Interviewer: How does a small helical protein grip a surface where greasy patches lie among acidic and polar groups? That is the problem this site on the major tail protein poses.

The target sequence is: MANPGPKMLNTANRRLDWVPTIANMKSPTAAELNAGVNLTCRVTVANYQFGITGTNIVTDPSPCDSIEAGAPGMDTLEAGFDMFRFKTTAQDIPWTTFTGKDIPGFLVERIGQVADGEDPADIPYAAADEVAIMDVLTLSPRTLSPATAGYEKFNQSFAPQAFEPRAIVAGP

The starting 65-residue minibinder is: SYYFSRSSSRARRMLIRLRNYIRRLRRSGDGEEFARLAIERFRYFIREYRRRYGEDLSYLLDFDQ

In silico complex, binder last:
């Protein structure tokens, strides 16, 4: 087997945004995405949950089948993050953004697709980027108890409504 | 979508909470583009509410009330 090339690292390789409006989830515009709140450096990797966590297998064999073939059923989606608190109100963007439950919006995740040496959080979304988009409602923010020395955090979780795992960004 | 799949009262509650959220964003002054786009989504939801339930909630677009 020929060498498939280098694997992609999973550290410092994602951008995550909270976006108020996307007209077409299969083809969001860069303008829509870049107007969001950049959460990338405001969440911790602990308890990072975004995407499909399972898919049911549906079976309905016919009298002609010699085996019970399965078909894909419903996907189980999850979205939730532990977010940092920051010292000043102007800095404390997660807390001023997520103020209560039942707020509709979109979570957008881009994996990679930036040049070597670039910080993914700093690179705006651009045409032809591939992103995952989840249409969600907020759940109540939950302040987390401190476990050991560390930063103050709260959990912000979401009720998924729809998911487009491989949307292609349209210009601008 | 969960927004409009169950009852008019749940959909209306979501609209009121989104309206209050937008009002907070406008008062802060930061994220003016975000707030403008959130308002566009709110208008879409008002149209969908009217289409599904027959009630016109456009009066909620006056965020200064």
């Amino acid at each position: 087997m020929a060498n498939p090339g280098p694997k992609m690292l999973n550290t410092a390789n994602r951008r995550l945004d909270w976006v108020p409006t996307i007209a077409n989830m299969k083809s969001p515009t860069a303008a829509e995405l870049n107007a969001g709140v950049n959460l990338t450096c405001r969440v911790t990797v602990a308890n990072y949950q975004f995407g499909i966590t399972g898919t049911n297998i549906v079976t309905d064999p016919s009298p002609c089948d010699s085996i019970e073939a399965g078909a894909p059923g419903m996907d189980t989606l999850e979205a939730g993050f532990d977010m940092f608190r920051f010292k000043t109100t102007a800095q404390d963007i997660p807390w001023t953004t997520f103020t209560g439950k039942d707020i509709p919006g979109f979570l957008v995740e881009r994996i990679g697709q930036v040049a070597d040496g670039e910080d993914p959080a700093d690179i705006p979304y651009a045409a032809a980027d591939e992103v995952a988009i989840m249409d969600v409602l907020t759940l109540s923010p939950r302040t987390l108890s401190p476990a050991t020395a560390g930063y103050e955090k709260f959990n912000q979780s979401f009720a998924p409504q729809a998911f487009e795992p491989r949307a292609i960004v349209a210009g601008p | 979508s969960y927004y409009f799949s169950r009852s008019s009262s749940r959909a209306r509650r979501m609209l009121i909470r989104l309206r209050n959220y937008i009002r907070r964003l406008r008062r802060s002054g930061d994220g003016e583009e975000f707030a403008r786009l959130a308002i566009e989504r709110f208008r879409y939801f008002i149209r969908e509410y009217r289409r599904r339930y027959g009630e016109d909630l456009s009066y909620l677009l006056d965020f200064d009330q």

Designer: It must cover the greasy patches while giving polar groups suitable partners. All the structures and outcomes here are computed predictions, not measurements.

Interviewer: What happens with the binder changes Y3R, L37F and R41K?

Designer: The mutant ranks far lower, with no reliable pose. In the starting design, loop residue Y3 and helix 2's R41 both bond to target D135, while L37's backbone bonds to target T21. Disturbing that polar network may be costly.

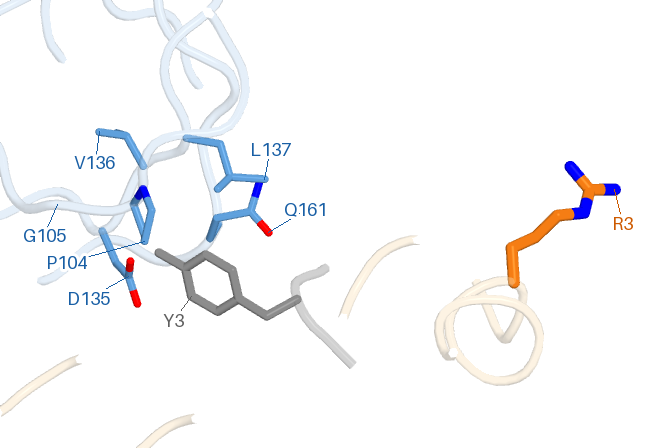
Y3R overlaid on the earlier pose near target D135 and L137, with the old side chain gray, the new orange and the target blue. Dashes in these pictures mark polar contacts in a single prediction; the text counts only contacts that most of the models share.

Interviewer: And M14V, Y21M and E33Y?

Designer: Predicted binding is far weaker, and placement is uncertain. M14 meets target P104, and E33 target A35. Y21, in helix 1, hydrogen-bonds to target W18 and the T97 backbone, which methionine's lack of a hydroxyl would probably disrupt.

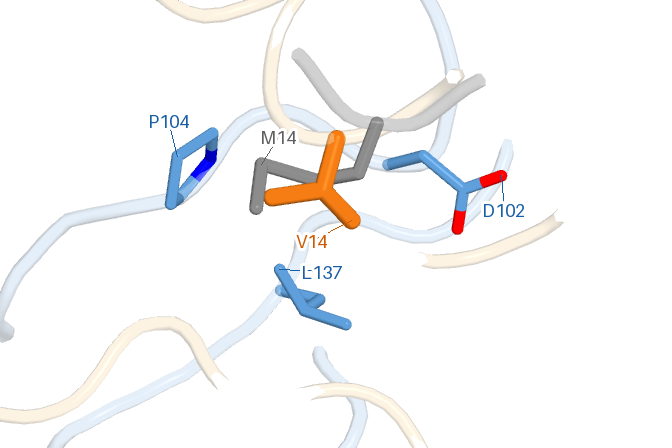
M14V near target D102, P104 and L137.

Interviewer: What about Y3R with F34I and F45W?

Designer: It ranks far worse, without a dependable pose. In helix 2, F45 touches target P104, and F34 covers target W18, P20, G36 and V37. Isoleucine may not span that patch, though Y3R is also a suspect.

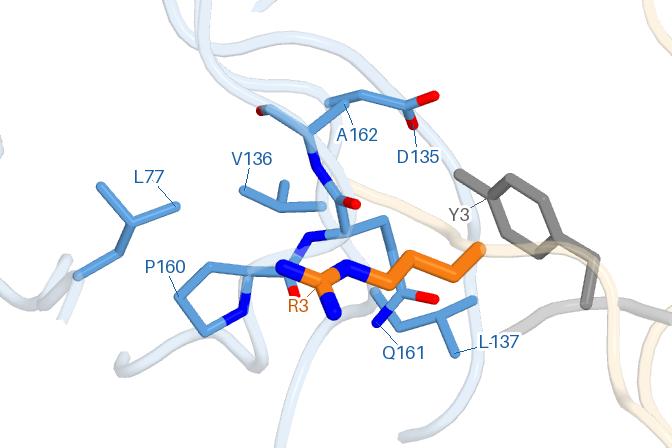
Y3R overlaid on the earlier pose near target D135, L137 and Q161.

Interviewer: R17E and F34L?

Designer: This mutant is far less likely to bind, by the model, which cannot place it reliably. Helix 1's R17 forms a salt bridge with target D102, which glutamate would presumably repel. F34 also loses its ring.

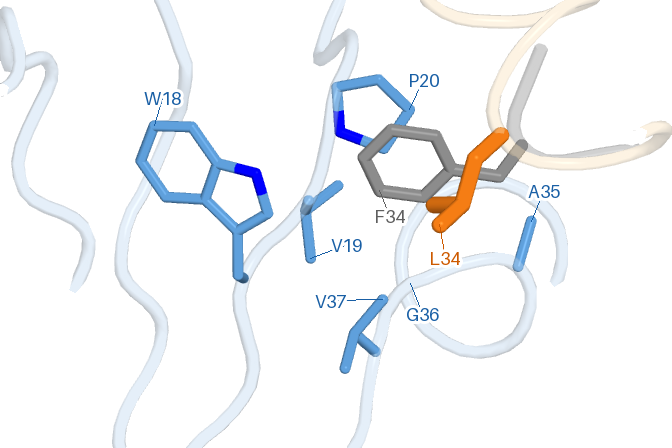
F34L overlaid on the earlier pose near target W18, P20 and V37.

Interviewer: How do Y3I and E33I fare?

Designer: They rank far lower, with no settled pose. Isoleucine cannot supply Y3's side-chain hydrogen bond to target D135, but neither change is isolated. The starting design remains the running best.

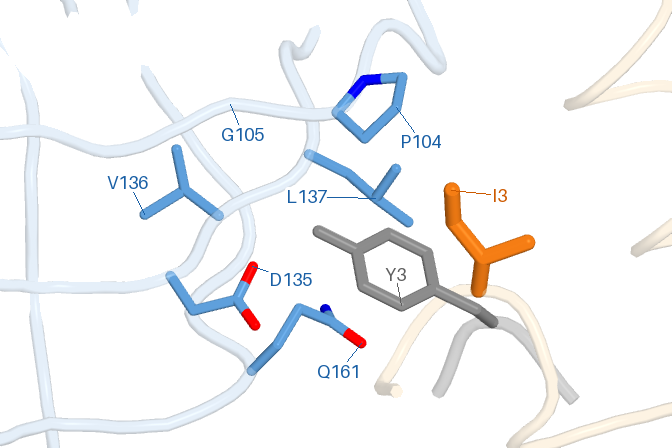
Y3I overlaid on the earlier pose near target P104, D135 and L137.

Interviewer: What of M14I and R17K?

Designer: Predicted affinity is higher, making this the running best. I14 keeps target P104 and adds L137, a natural hydrophobic partner. K17 stays against target D102, losing the salt bridge but also arginine's closeness to the positive target K101. Either change could be helping.

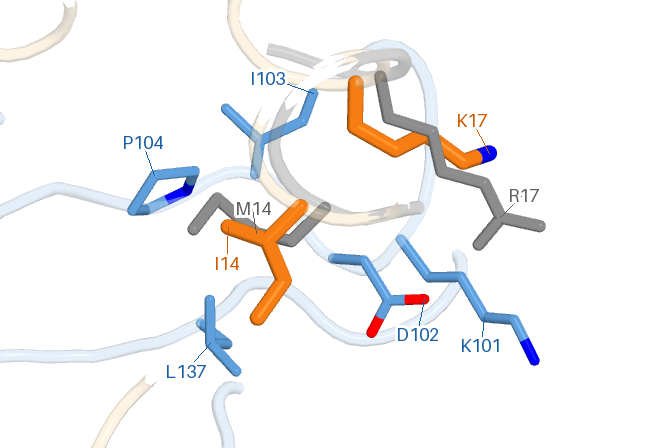
R17K and M14I near target K101, D102, P104 and L137.

Interviewer: Then Y2F, L18F and D30H?

Designer: The mutant ranks better, and all three carry forward. At the start of helix 2, D30 has no steady partner, whereas H30 hydrogen-bonds to target T96 and T97, plausibly adding an anchor. F18 keeps leucine's contact with target P104, and K17 gains a salt bridge to target D102. That apparently outweighs F2 leaving target Q161 and Y3 losing its bond to D135.

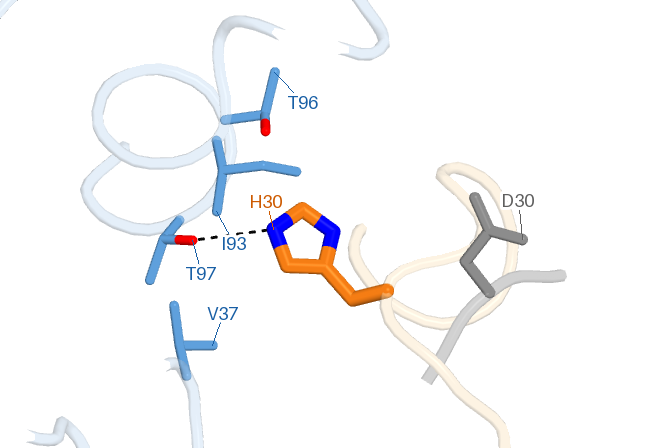
D30H near target I93, T96 and T97.

Interviewer: How about Y3F, K17S and R41K?

Designer: Predicted binding is far weaker. F3 loses steady contact, S17 cannot form the salt bridge to target D102, and K41 keeps target T21 but loses F106 and the D135 bridge. Lysine retains the charge, so arginine's reach and flat tip may matter.

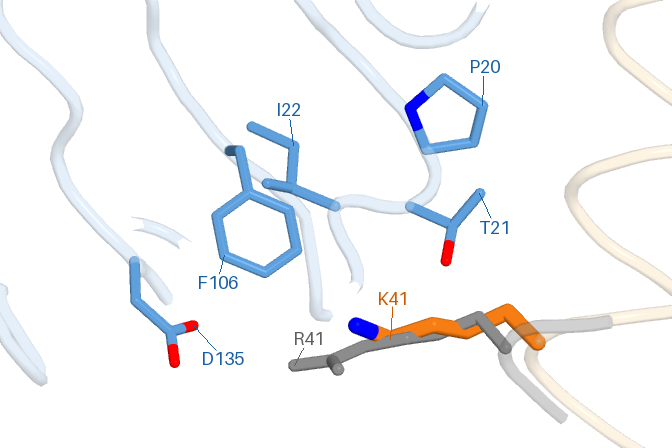
R41K near target T21, F106 and D135.

Interviewer: R13Y and L25Y?

Designer: The rank is essentially unchanged. Y13 gains a hydrogen bond to target D102, while Y25, like leucine, only grazes the target. Meanwhile K17 loses its salt bridge and H30 its bond to target T97, so gains and losses may cancel.

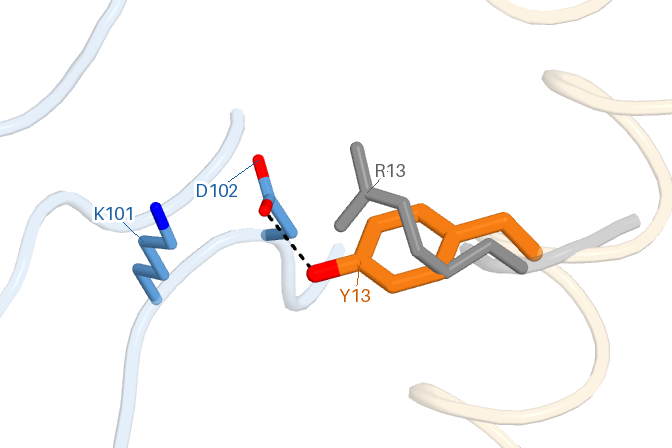
R13Y near target K101 and D102.

Interviewer: What do S28I and L37G do?

Designer: They rank higher and join the running best. In the loop between the helices, I28 reaches target T96, which serine does not. G37 gives up leucine's contact with target T21 and A35, and H30 loses a hydrogen bond, so the contacts only partly explain the gain.

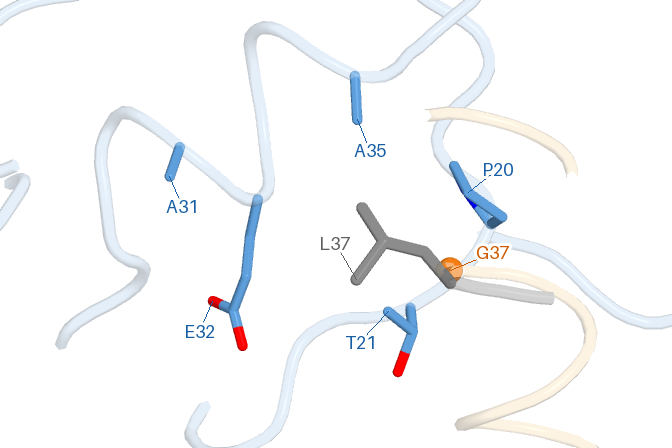
L37G near target P20, T21 and A35.

Interviewer: And S8A, E32P and Y59R?

Designer: Predicted affinity stays about level. None of these positions steadily touches the target before or after, which probably explains it.

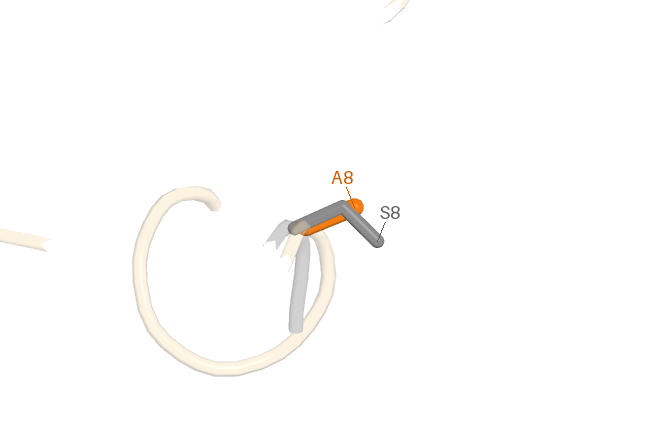
S8A, with no target residue close enough to draw.

Interviewer: What comes of E33T, E40K and R41L?

Designer: That mutant ranks far worse. T33 still meets target A35, and position 40 still just brushes target T21. L41 keeps target F106 but loses T21 and the salt bridge to D135, the likeliest cause.

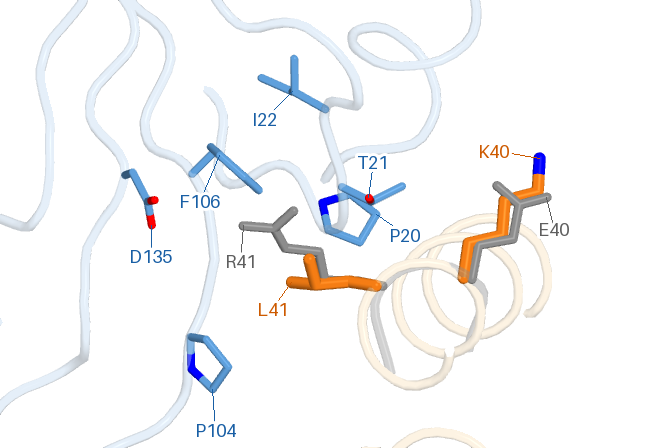
R41L and E40K near target T21, F106 and D135.

Interviewer: I14L, K17E and R41E?

Designer: By the model, this is far less likely to bind, and no trustworthy pose emerges. Both salt-bridging residues become acids, presumably repelling target D102 and D135. Any effect of reshaping I14, beside target L137, is hidden.

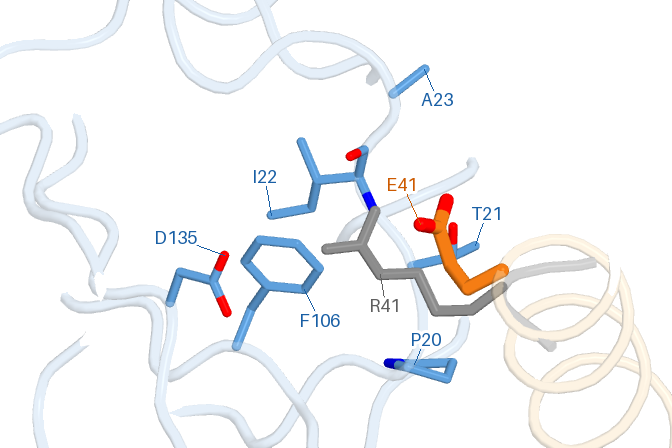
R41E overlaid on the earlier pose near target T21, F106 and D135.

Interviewer: What about F45L and Y49S?

Designer: It ranks about the same. Leucine still meets target P104, suggesting that position 45 needs no ring, and position 49 has no steady contact either way.

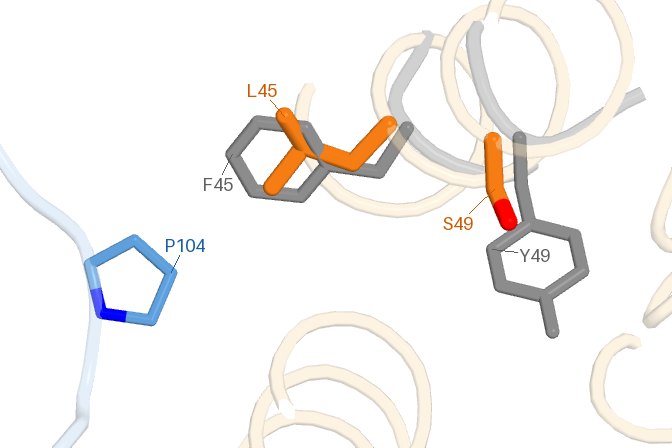
F45L and Y49S, with target P104.

Interviewer: F18T, Y21S and F34G?

Designer: Predicted binding is far weaker, with no credible pose. The changes strip away the rings covering target P104, I103 and the patch around W18, probably leaving too little hydrophobic contact.

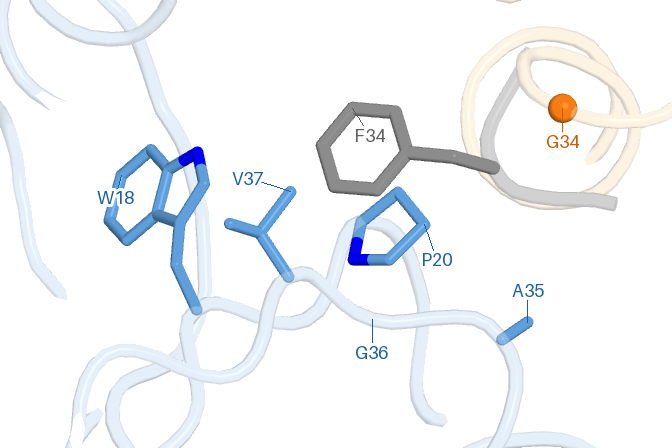
F34G overlaid on the earlier pose near target W18, P20 and V37.

Interviewer: How do Y3F, S5H and Y59R fare?

Designer: They rank better and become part of the running best. F3 keeps target L137 and hydrogen-bonds to target Q161 through its backbone, so it needs no hydroxyl there. Elsewhere, F2 meets target Q161, R10 bridges to D102 and F18 reaches I103. H5 and R59 make no steady contact, and no single change can claim the credit. Y3F's success in this company suggests that K17S or R41K caused the drop when it appeared earlier.

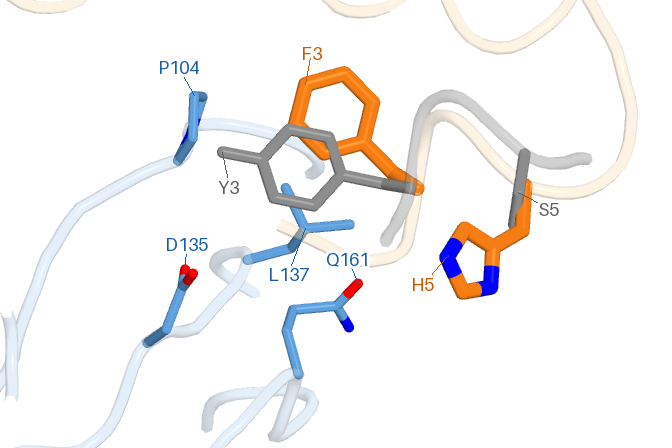
Y3F and S5H near target D135, L137 and Q161.

Interviewer: E33V, E40R and F42L?

Designer: Predicted affinity is much the same. V33 touches target A35 as glutamate does, R40 remains marginal at target T21, and position 42 stays off the interface.

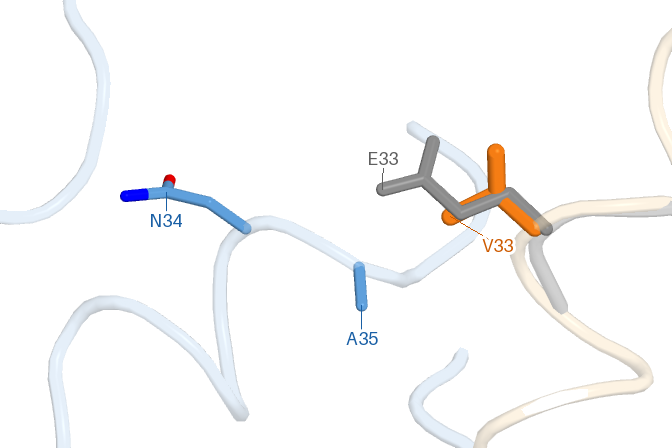
E33V near target N34 and A35.

Interviewer: And F18L, L25N and E40S?

Designer: The mutant ranks far lower. L18 keeps target P104 but loses I103, while N25 and S40 give up faint contacts. H30 also leaves target I93, and F34 leaves V19. The smaller side chain at 18 may loosen the fit, though L25N could contribute.

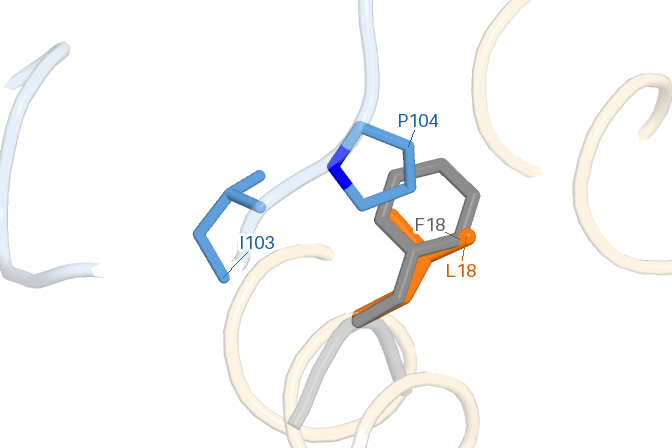
F18L near target I103 and P104.

Interviewer: What about E33V with R36E?

Designer: The rank holds roughly steady. V33 keeps target A35, and position 36 has no steady partner. R10's salt bridge to target D102 disappears, suggesting that it is dispensable.

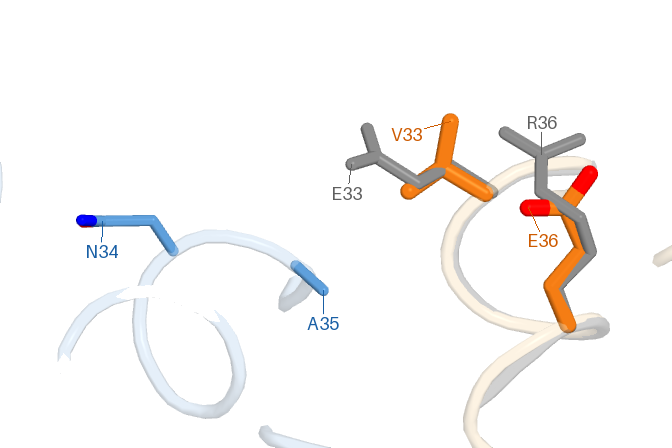
E33V and R36E near target N34 and A35.

Interviewer: Which design is best overall?

Designer: The one carrying Y2F, Y3F, S5H, M14I, R17K, L18F, S28I, D30H, L37G and Y59R. It ranks far better than the start, with a confidently predicted interface.

Its sequence is: SFFFHRSSSRARRILIKFRNYIRRLRRIGHGEEFARGAIERFRYFIREYRRRYGEDLSRLLDFDQ

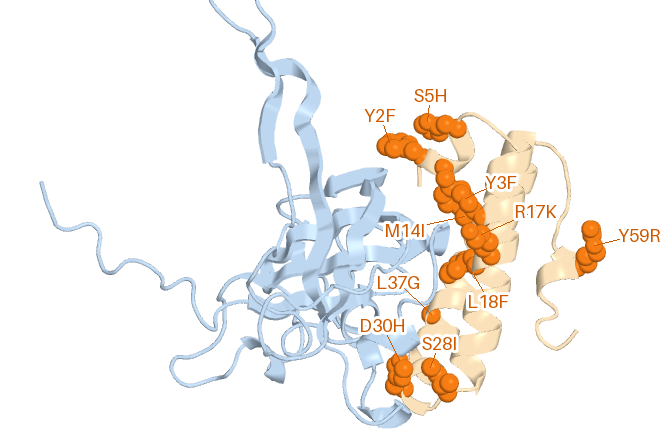
The final complex, with the target pale blue, the binder pale orange and side chains that differ from the start as orange spheres.

Interviewer: So what does this target want from a binder?

Designer: The predictions favor a hydrophobic core flanked by positive charges. Binder F34 covers the target's W18 and P20 patch, F18 covers I103 and P104, and F3 and I14 meet L137. Y21 and H30 offer rings that also hydrogen-bond, both reaching target T97. K17 pairs with target D102, and R41 with D135.

Position 33 tolerates valine, 45 leucine and 37 glycine. The predictions argue against acids at 17 or 41, arginine at 3, and replacing Y21, F34 or R41. Every mutant that does any of these ranks far worse, although each carries other changes too.